Mutating a nanobody against a winged helix-turn-helix regulator

The starting design was a nanobody seated across the helices and loops of a winged helix-turn-helix transcriptional regulator.

Target sequence: MKKIKYGAFCELYGKSLRNRALEYVLELNRLDFAVGDLAREIGISRPKAYQIIGELEKEELVRKSRIVGGTQLYVLNETDGRVKILRKAFRECLKSVMEYHEAGKIALSA

Starting nanobody: QVQLVETGGGLVQPGGSLRLSCTASGFIFSIYAMTWYRQAPGKQRELVAVITRTGRSGNYTDSVRGRFTISRDNTKNMVYLQMNSLKPEDTAVYYCNVFLTDSWGQGTQVTVSS

Modelled complex:
């Protein structure tokens, strides 16, 4: 099992596989994705990835987009007010890390 | 200060290939997703591809899927866009960007002559 690499979003909101999956989806800048790619990216099994995406879909945070080569793709549900808040929060998390680094408060190297 | 320098553009015939490079500095490269955008004359800047901070996943807008490949080298602070099967519609200035920032380079011109 690969070590889960949590980013700034997870550091603020909680180090969970659910939040790591949200972090991946938010990184895609509104592009859709295959669940298998999410599983590979965050280092979890495909069954676990399908479980997480199923839960997010039930909550209407992600939705089915299209089928390509027999594979169902998913995307953020952009019309949902909570997704709009999540995207803004994610953006601010990343800006905060960059501003904190530029101010010299943390020596962040690679 | 974030700095982004795009290179590798040029004039190419339809069906040809180009490899764009982006050199990034002034920030911790490995903690941000990177994107390629393009802007054709008279059009709005449009998303082309995104690569996650780890480099394990690249995703693409439909018009380039299967023809373009985004990649990165976190040891060199470089992002790449391999463009194959180029079409006249791909003619544009290509920009790399640090995910969700307003930092832009000069871009690199890609011209596909029909």
């Amino acid at each position: 099992m690969k070590k889960i690499k949590y980013g700034a979003f997870c550091e603020l909101y909680g180090k969970s596989l659910r939040n790591r999956a949200l972090e991946y989806v938010l990184e895609l800048n509104r592009l859709d994705f295959a669940v298998g790619d999410l599983a590979r990216e965050i280092g979890i099994s495909r069954p676990k990835a399908y479980q997480i995406i199923g839960e997010l879909e039930k909550e209407e945070l992600v939705r089915k987009s299209r089928i390509v080569g027999g594979t169902q793709l998913y995307v953020l549900n952009e019309t949902d007010g909570r997704v709009k808040i999540l995207r803004k929060a994610f953006r601010e998390c990343l800006k905060s890390v960059m501003e904190y680094h530029e101010a010299g408060k943390i020596a962040l190297s690679a | 200060q974030v700095q982004l320098v795009e290179t590798g553009g040029g004039l190419v015939q339809p069906g040809g290939s180009l490899r764009l490079s982006c050199t990034a500095s002034g920030f911790i490269f490995s903690i941000y997703a990177m994107t390629w955008y393009r802007q054709a004359p008279g059009k709005q800047r449009e998303l082309v591809a995104v690569i996650t901070r780890t480099g394990r996943s690249g995703n693409y807008t439909d018009s380039v899927r299967g023809r373009f490949t985004i990649s990165r080298d976190n040891t060199k602070n470089m992002v790449y866009l391999q463009m194959n099967s180029l079409k006249p519609e791909d003619t544009a200035v290509y920009y790399c960007n640090v995910f969700l920032t307003d930092s832009w380079g000069q871009g690199t011109q890609v011209t596909v002559s029909s």

All structures and binding outcomes described here were computed, not measured. Residues are numbered sequentially along each chain, not by an antibody scheme.

The nanobody's CDR2 faced the target's acidic E23, E27 and E41 and nonpolar L28 and L31. CDR1 and CDR3 lay along a helical stretch of the target bearing F90, L94, M98 and H101, while the framework reached target N29, L31, D32 and R66. Each mutant was made from, and compared with, the best design so far, called the reference.

The first mutant combined V50G and T52K in CDR2 with F99S and L100V in CDR3, and was strongly disfavored by the calculation. K52 formed a salt bridge with target E41, but glycine gave up most of the packing against target L28 and L31, serine lost target F90, and the nanobody shifted. The loss of nonpolar surface probably outweighed the new charge pair.

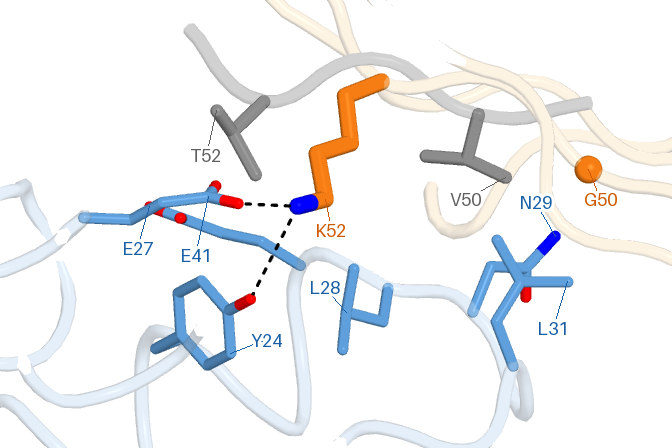
T52K and V50G near target Y24, L28, L31 and E41, with old side chains gray, new ones orange and target residues blue. In every panel, a dashed line is a polar contact in that particular model; some don't hold up in repeat predictions, and the text doesn't count them.

I31T and Y32I in CDR1, made with T52R and R53Q in CDR2, were expected to hurt. Y32 had rested against target L94 and M98 and hydrogen-bonded to their backbone, whereas isoleucine hardly reached them. R52 gained salt bridges to target E27 and E41, but Q53 lost those to E23 and E27.

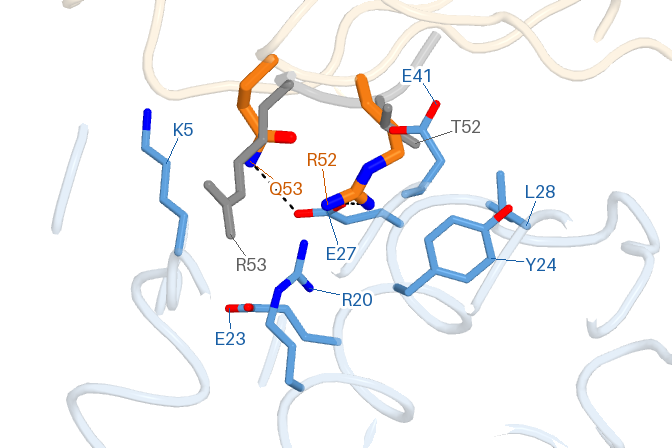
T52R and R53Q among target R20, E23, E27 and E41.

The mutant carrying I31L, T52N, N59W and L100Y, spread over all three CDRs, was far inferior by the score. It could not be placed reliably on the target, so contacts offered no explanation.

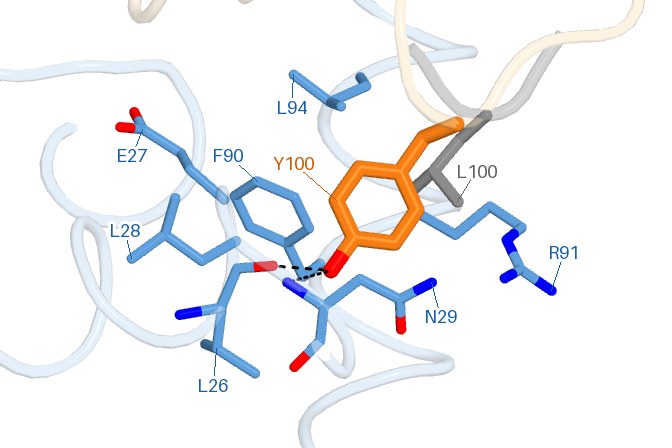
L100Y beside target F90, R91 and L94.

R53D alone, in CDR2, was strongly disfavored. Arginine had formed salt bridges with target E23 and E27 and a hydrogen bond to the K5 backbone. Aspartate paired with target K5 but brought negative charge close to E27 and E41, suggesting repulsion by this acidic patch.

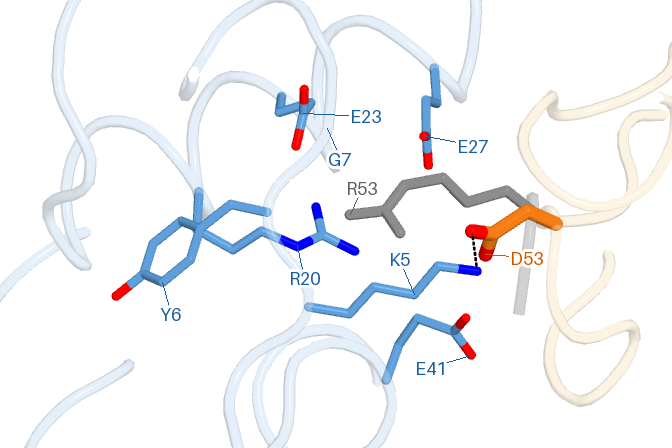
R53D with target K5, E23, E27 and E41.

L100F in CDR3 was favored by the calculation. Leucine had touched target F90 and R91, while the larger ring lay against R91, L94, K95 and M98. This wider coverage of the helix plausibly outweighed the loss of the salt bridge between binder R53 and target E27. The mutant became the reference.

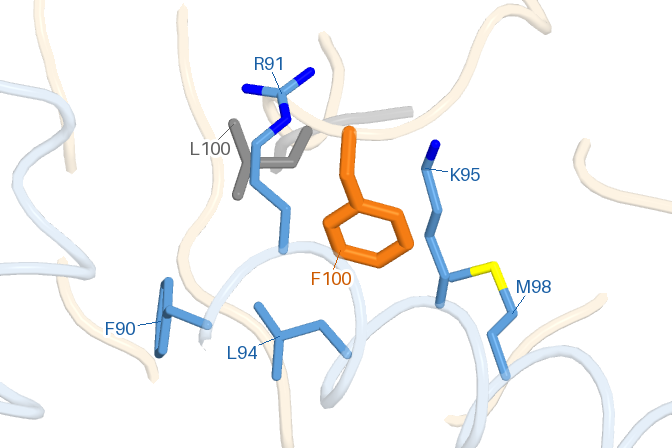
L100F alongside target R91, L94, K95 and M98.

Adding R53S, R56Y and S57P in CDR2 and F99W in CDR3 was expected to hurt greatly. Y56 reached target R40 and W99 reached R87, but serine lost the bonds to target K5, E23 and E27, and proline made no lasting contact. Removing R53 may have mattered, although this mutant did not isolate it.

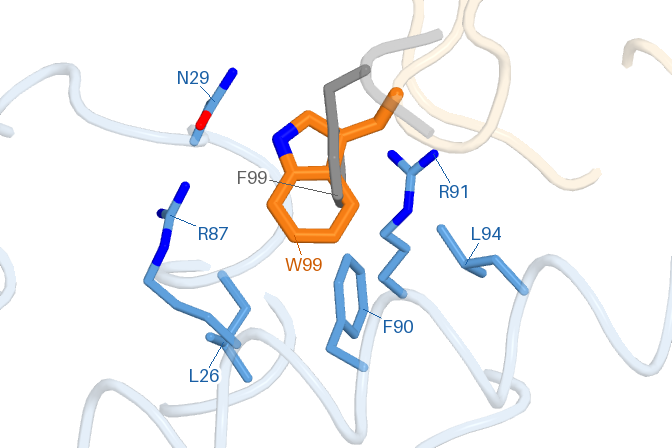
F99W near target N29, R87, F90 and R91.

I28L in CDR1 was neutral by the score. Both isomers leaned on target H101, and the reference kept isoleucine.

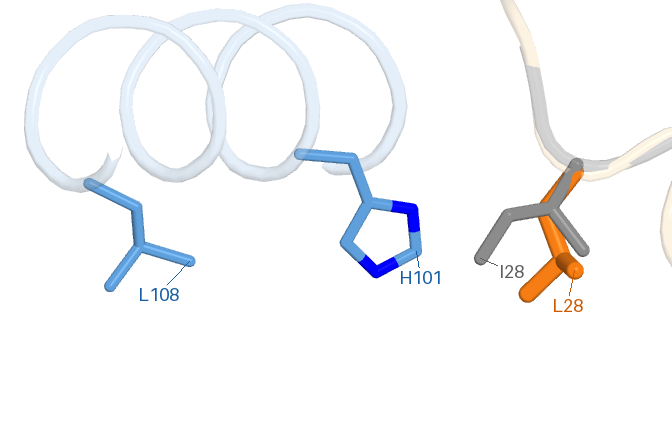
I28L with target H101 and L108.

R56A in CDR2 was disfavored. Arginine had hydrogen-bonded to the backbone of target E41, which alanine only grazed, and binder T54 also lost its packing there. A methyl group was apparently too small to support this part of the interface.

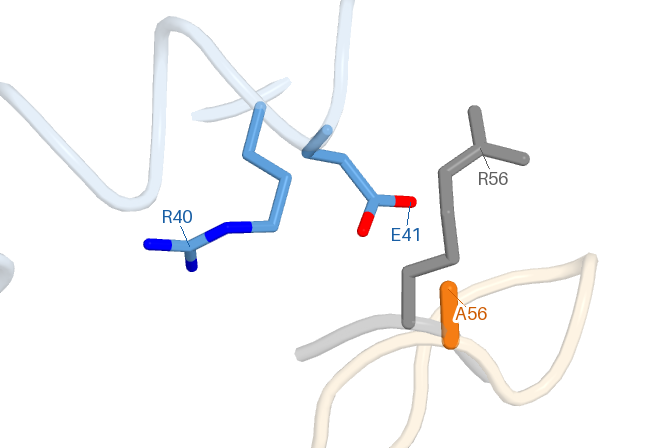
R56A opposite target R40 and E41.

The CDR2 mutant N59F was inferior to the reference. The ring kept contact with target L28 and L31 and added F33, but could not replace asparagine's hydrogen bond to the D32 backbone. Binder T52 also lost contact with target Y24 and E27. These losses seemed to cost more than the ring supplied.

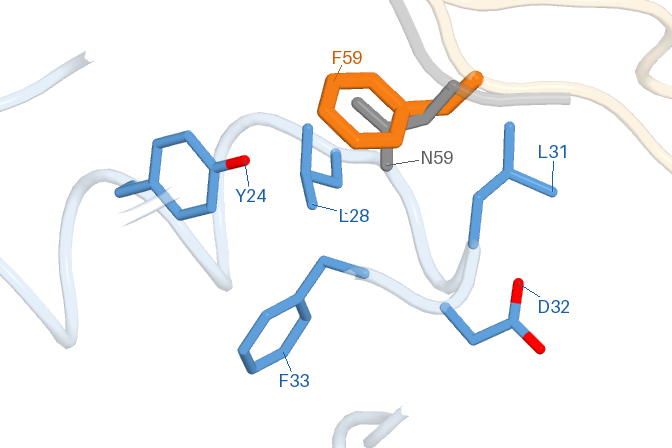
N59F among target L28, L31, D32 and F33.

F27Y in CDR1 was expected to hurt. Either ring touched target M98, but in the mutant binder V2 and Y32 lost their contacts with that methionine. The added hydroxyl may have disturbed the cluster around it.

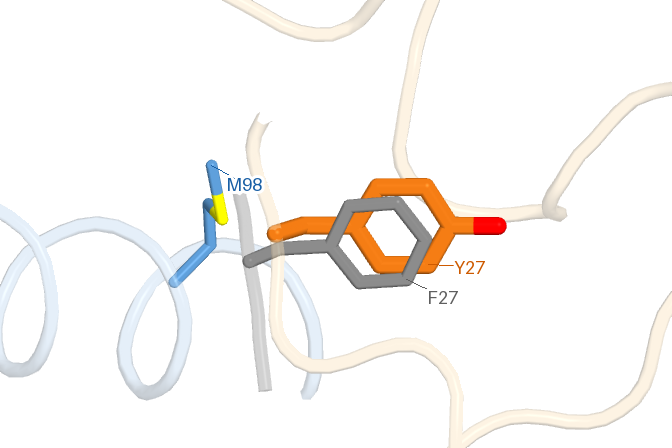
F27Y next to target M98.

R56I in CDR2 was superior by the score. Isoleucine exchanged the hydrogen bond to the target's E41 backbone for packing against R40 and E41, whose side chains have nonpolar stems. Binder R53 regained its salt bridge with target E27, and binder S57 its backbone hydrogen bond to target E41, so the branched side chain may have seated the loop better. R56I joined L100F in the reference.

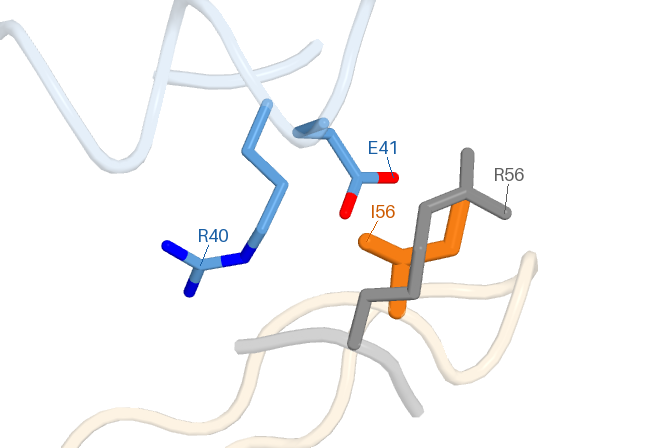
R56I opposite target R40 and E41.

At the neighboring position, S57T was neither favored nor disfavored. Threonine preserved the hydrogen bonds to target E41 and added packing against D37 and E41, with no evident benefit. Serine was retained.

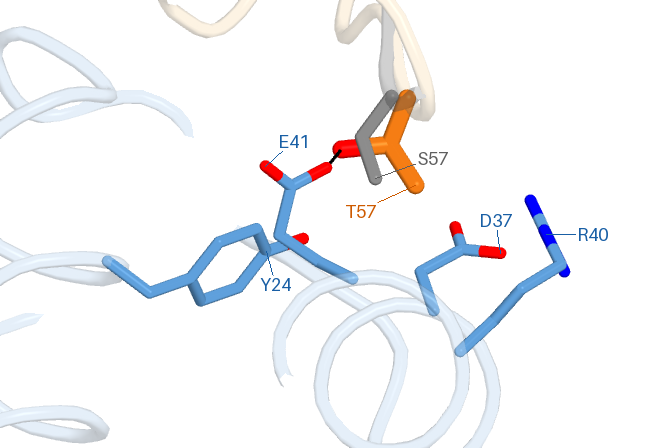
S57T near target Y24, D37 and E41.

Y32N and A33V in CDR1, together with T52Y and R53G in CDR2, were strongly disfavored. The prediction gave no dependable arrangement of the complex. Two well-connected binder side chains, Y32 and R53, had been removed, but their share of the damage could not be established.

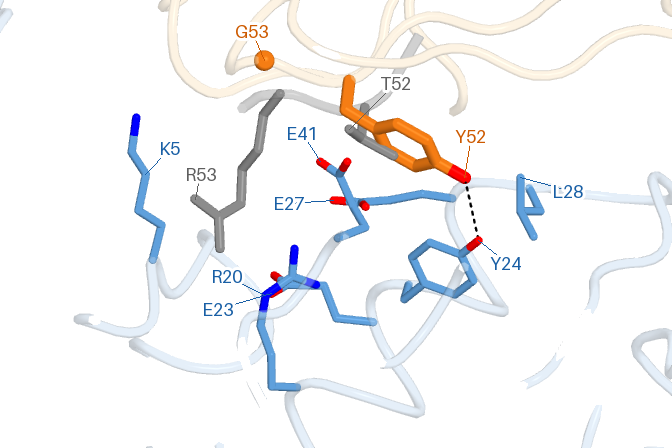
T52Y and R53G with target E23, Y24, E27 and E41.

G26S in CDR1 with V50R, I56V and N59D in CDR2 gave a mutant far inferior by the score. Its position on the target was too uncertain for contacts to be read. One possible cause was the introduction of charges where binder V50 and N59 had covered target L28 and L31.

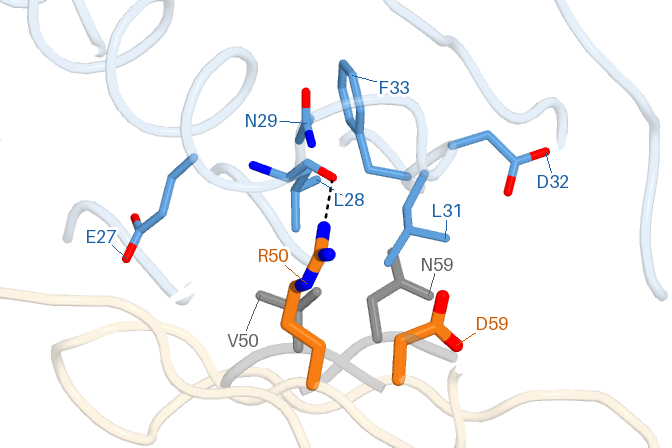
V50R and N59D beside target L28, L31 and D32.

R53Q, now made alone, was expected to hurt. Glutamine hydrogen-bonded to target E23 and E27 in place of the salt bridges, and binder I56 and S57 lost contacts with target E41. Taken with R53D, this suggested that the site preferred positive charge to a neutral amide, and tolerated negative charge least.

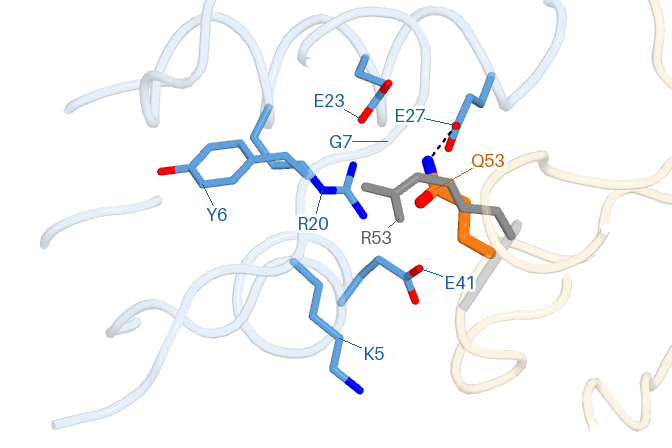
R53Q among target K5, E23, E27 and E41.

The combination of I28P and I31S in CDR1, N59Q in CDR2 and F99L in CDR3 was favored by the calculation. P28 still touched target H101, and position 31 remained peripheral. Q59 reached target L28, L31 and F33, as phenylalanine had, but also hydrogen-bonded to D37. L99 kept target F90 while trading R91 and L94 for E27 and N29. Elsewhere, binder Y32 gained target V97, binder F100 lost target L94, and binder R53 held target E27 by a backbone hydrogen bond instead of a salt bridge. No single mutation could be credited, and all four entered the reference.

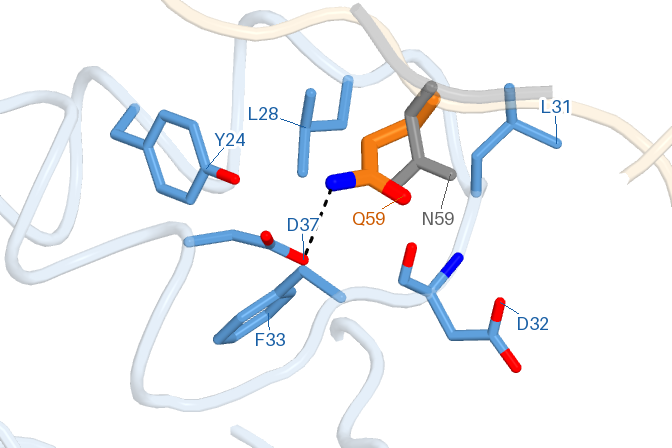
N59Q with target L28, L31, F33 and D37.

S31F in CDR1 left the score essentially unchanged. The ring met target V97 and I106, where serine had only brushed L94 and V97. The added contact brought no predicted gain, and serine stayed.

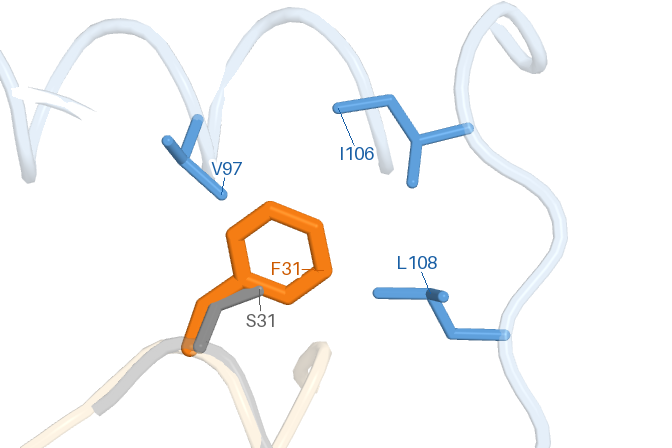
S31F near target V97, I106 and L108.

The best design therefore carried I28P, I31S, R56I, N59Q, F99L and L100F. It was far superior to the start by the score, and its interface was predicted with confidence.

Final nanobody: QVQLVETGGGLVQPGGSLRLSCTASGFPFSSYAMTWYRQAPGKQRELVAVITRTGISGQYTDSVRGRFTISRDNTKNMVYLQMNSLKPEDTAVYYCNVLFTDSWGQGTQVTVSS

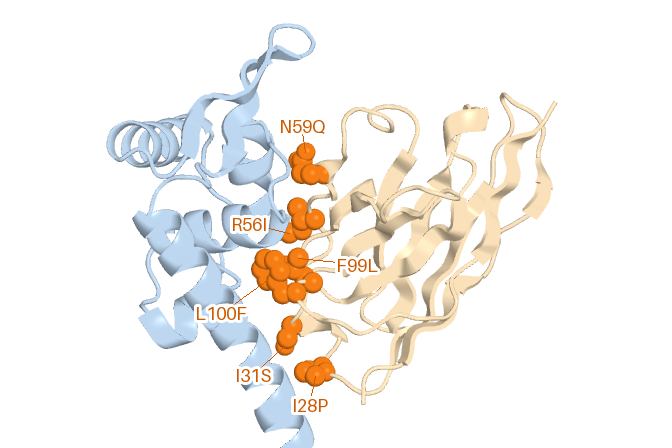
The final complex, with the target pale blue, the nanobody pale orange and side chains that differ from the start as orange spheres.

Overall, the predictions favored a binder that met the target's acidic patch with a positive side chain at position 53, supported by hydrogen bonds from binder T52, T54 and S57 to target E41. At binder position 56 they preferred isoleucine to arginine, and arginine to alanine. Target L28 and L31 were covered by the binder's nonpolar V50 and by Q59, which combined packing with a hydrogen bond, although glutamine was tested only alongside other mutations. Along the helix from target F90 to H101, the favored design used aromatic rings at binder positions 27, 32 and 100, with leucine sufficient at 99.

The predictions argued against an acidic or neutral residue at binder position 53, truncation at 56, an added hydroxyl at 27 and phenylalanine at 59. Every combination that replaced binder Y32, V50 or T52 was also disfavored, while extra bulk at 31 or 57 added contact without improving predicted binding.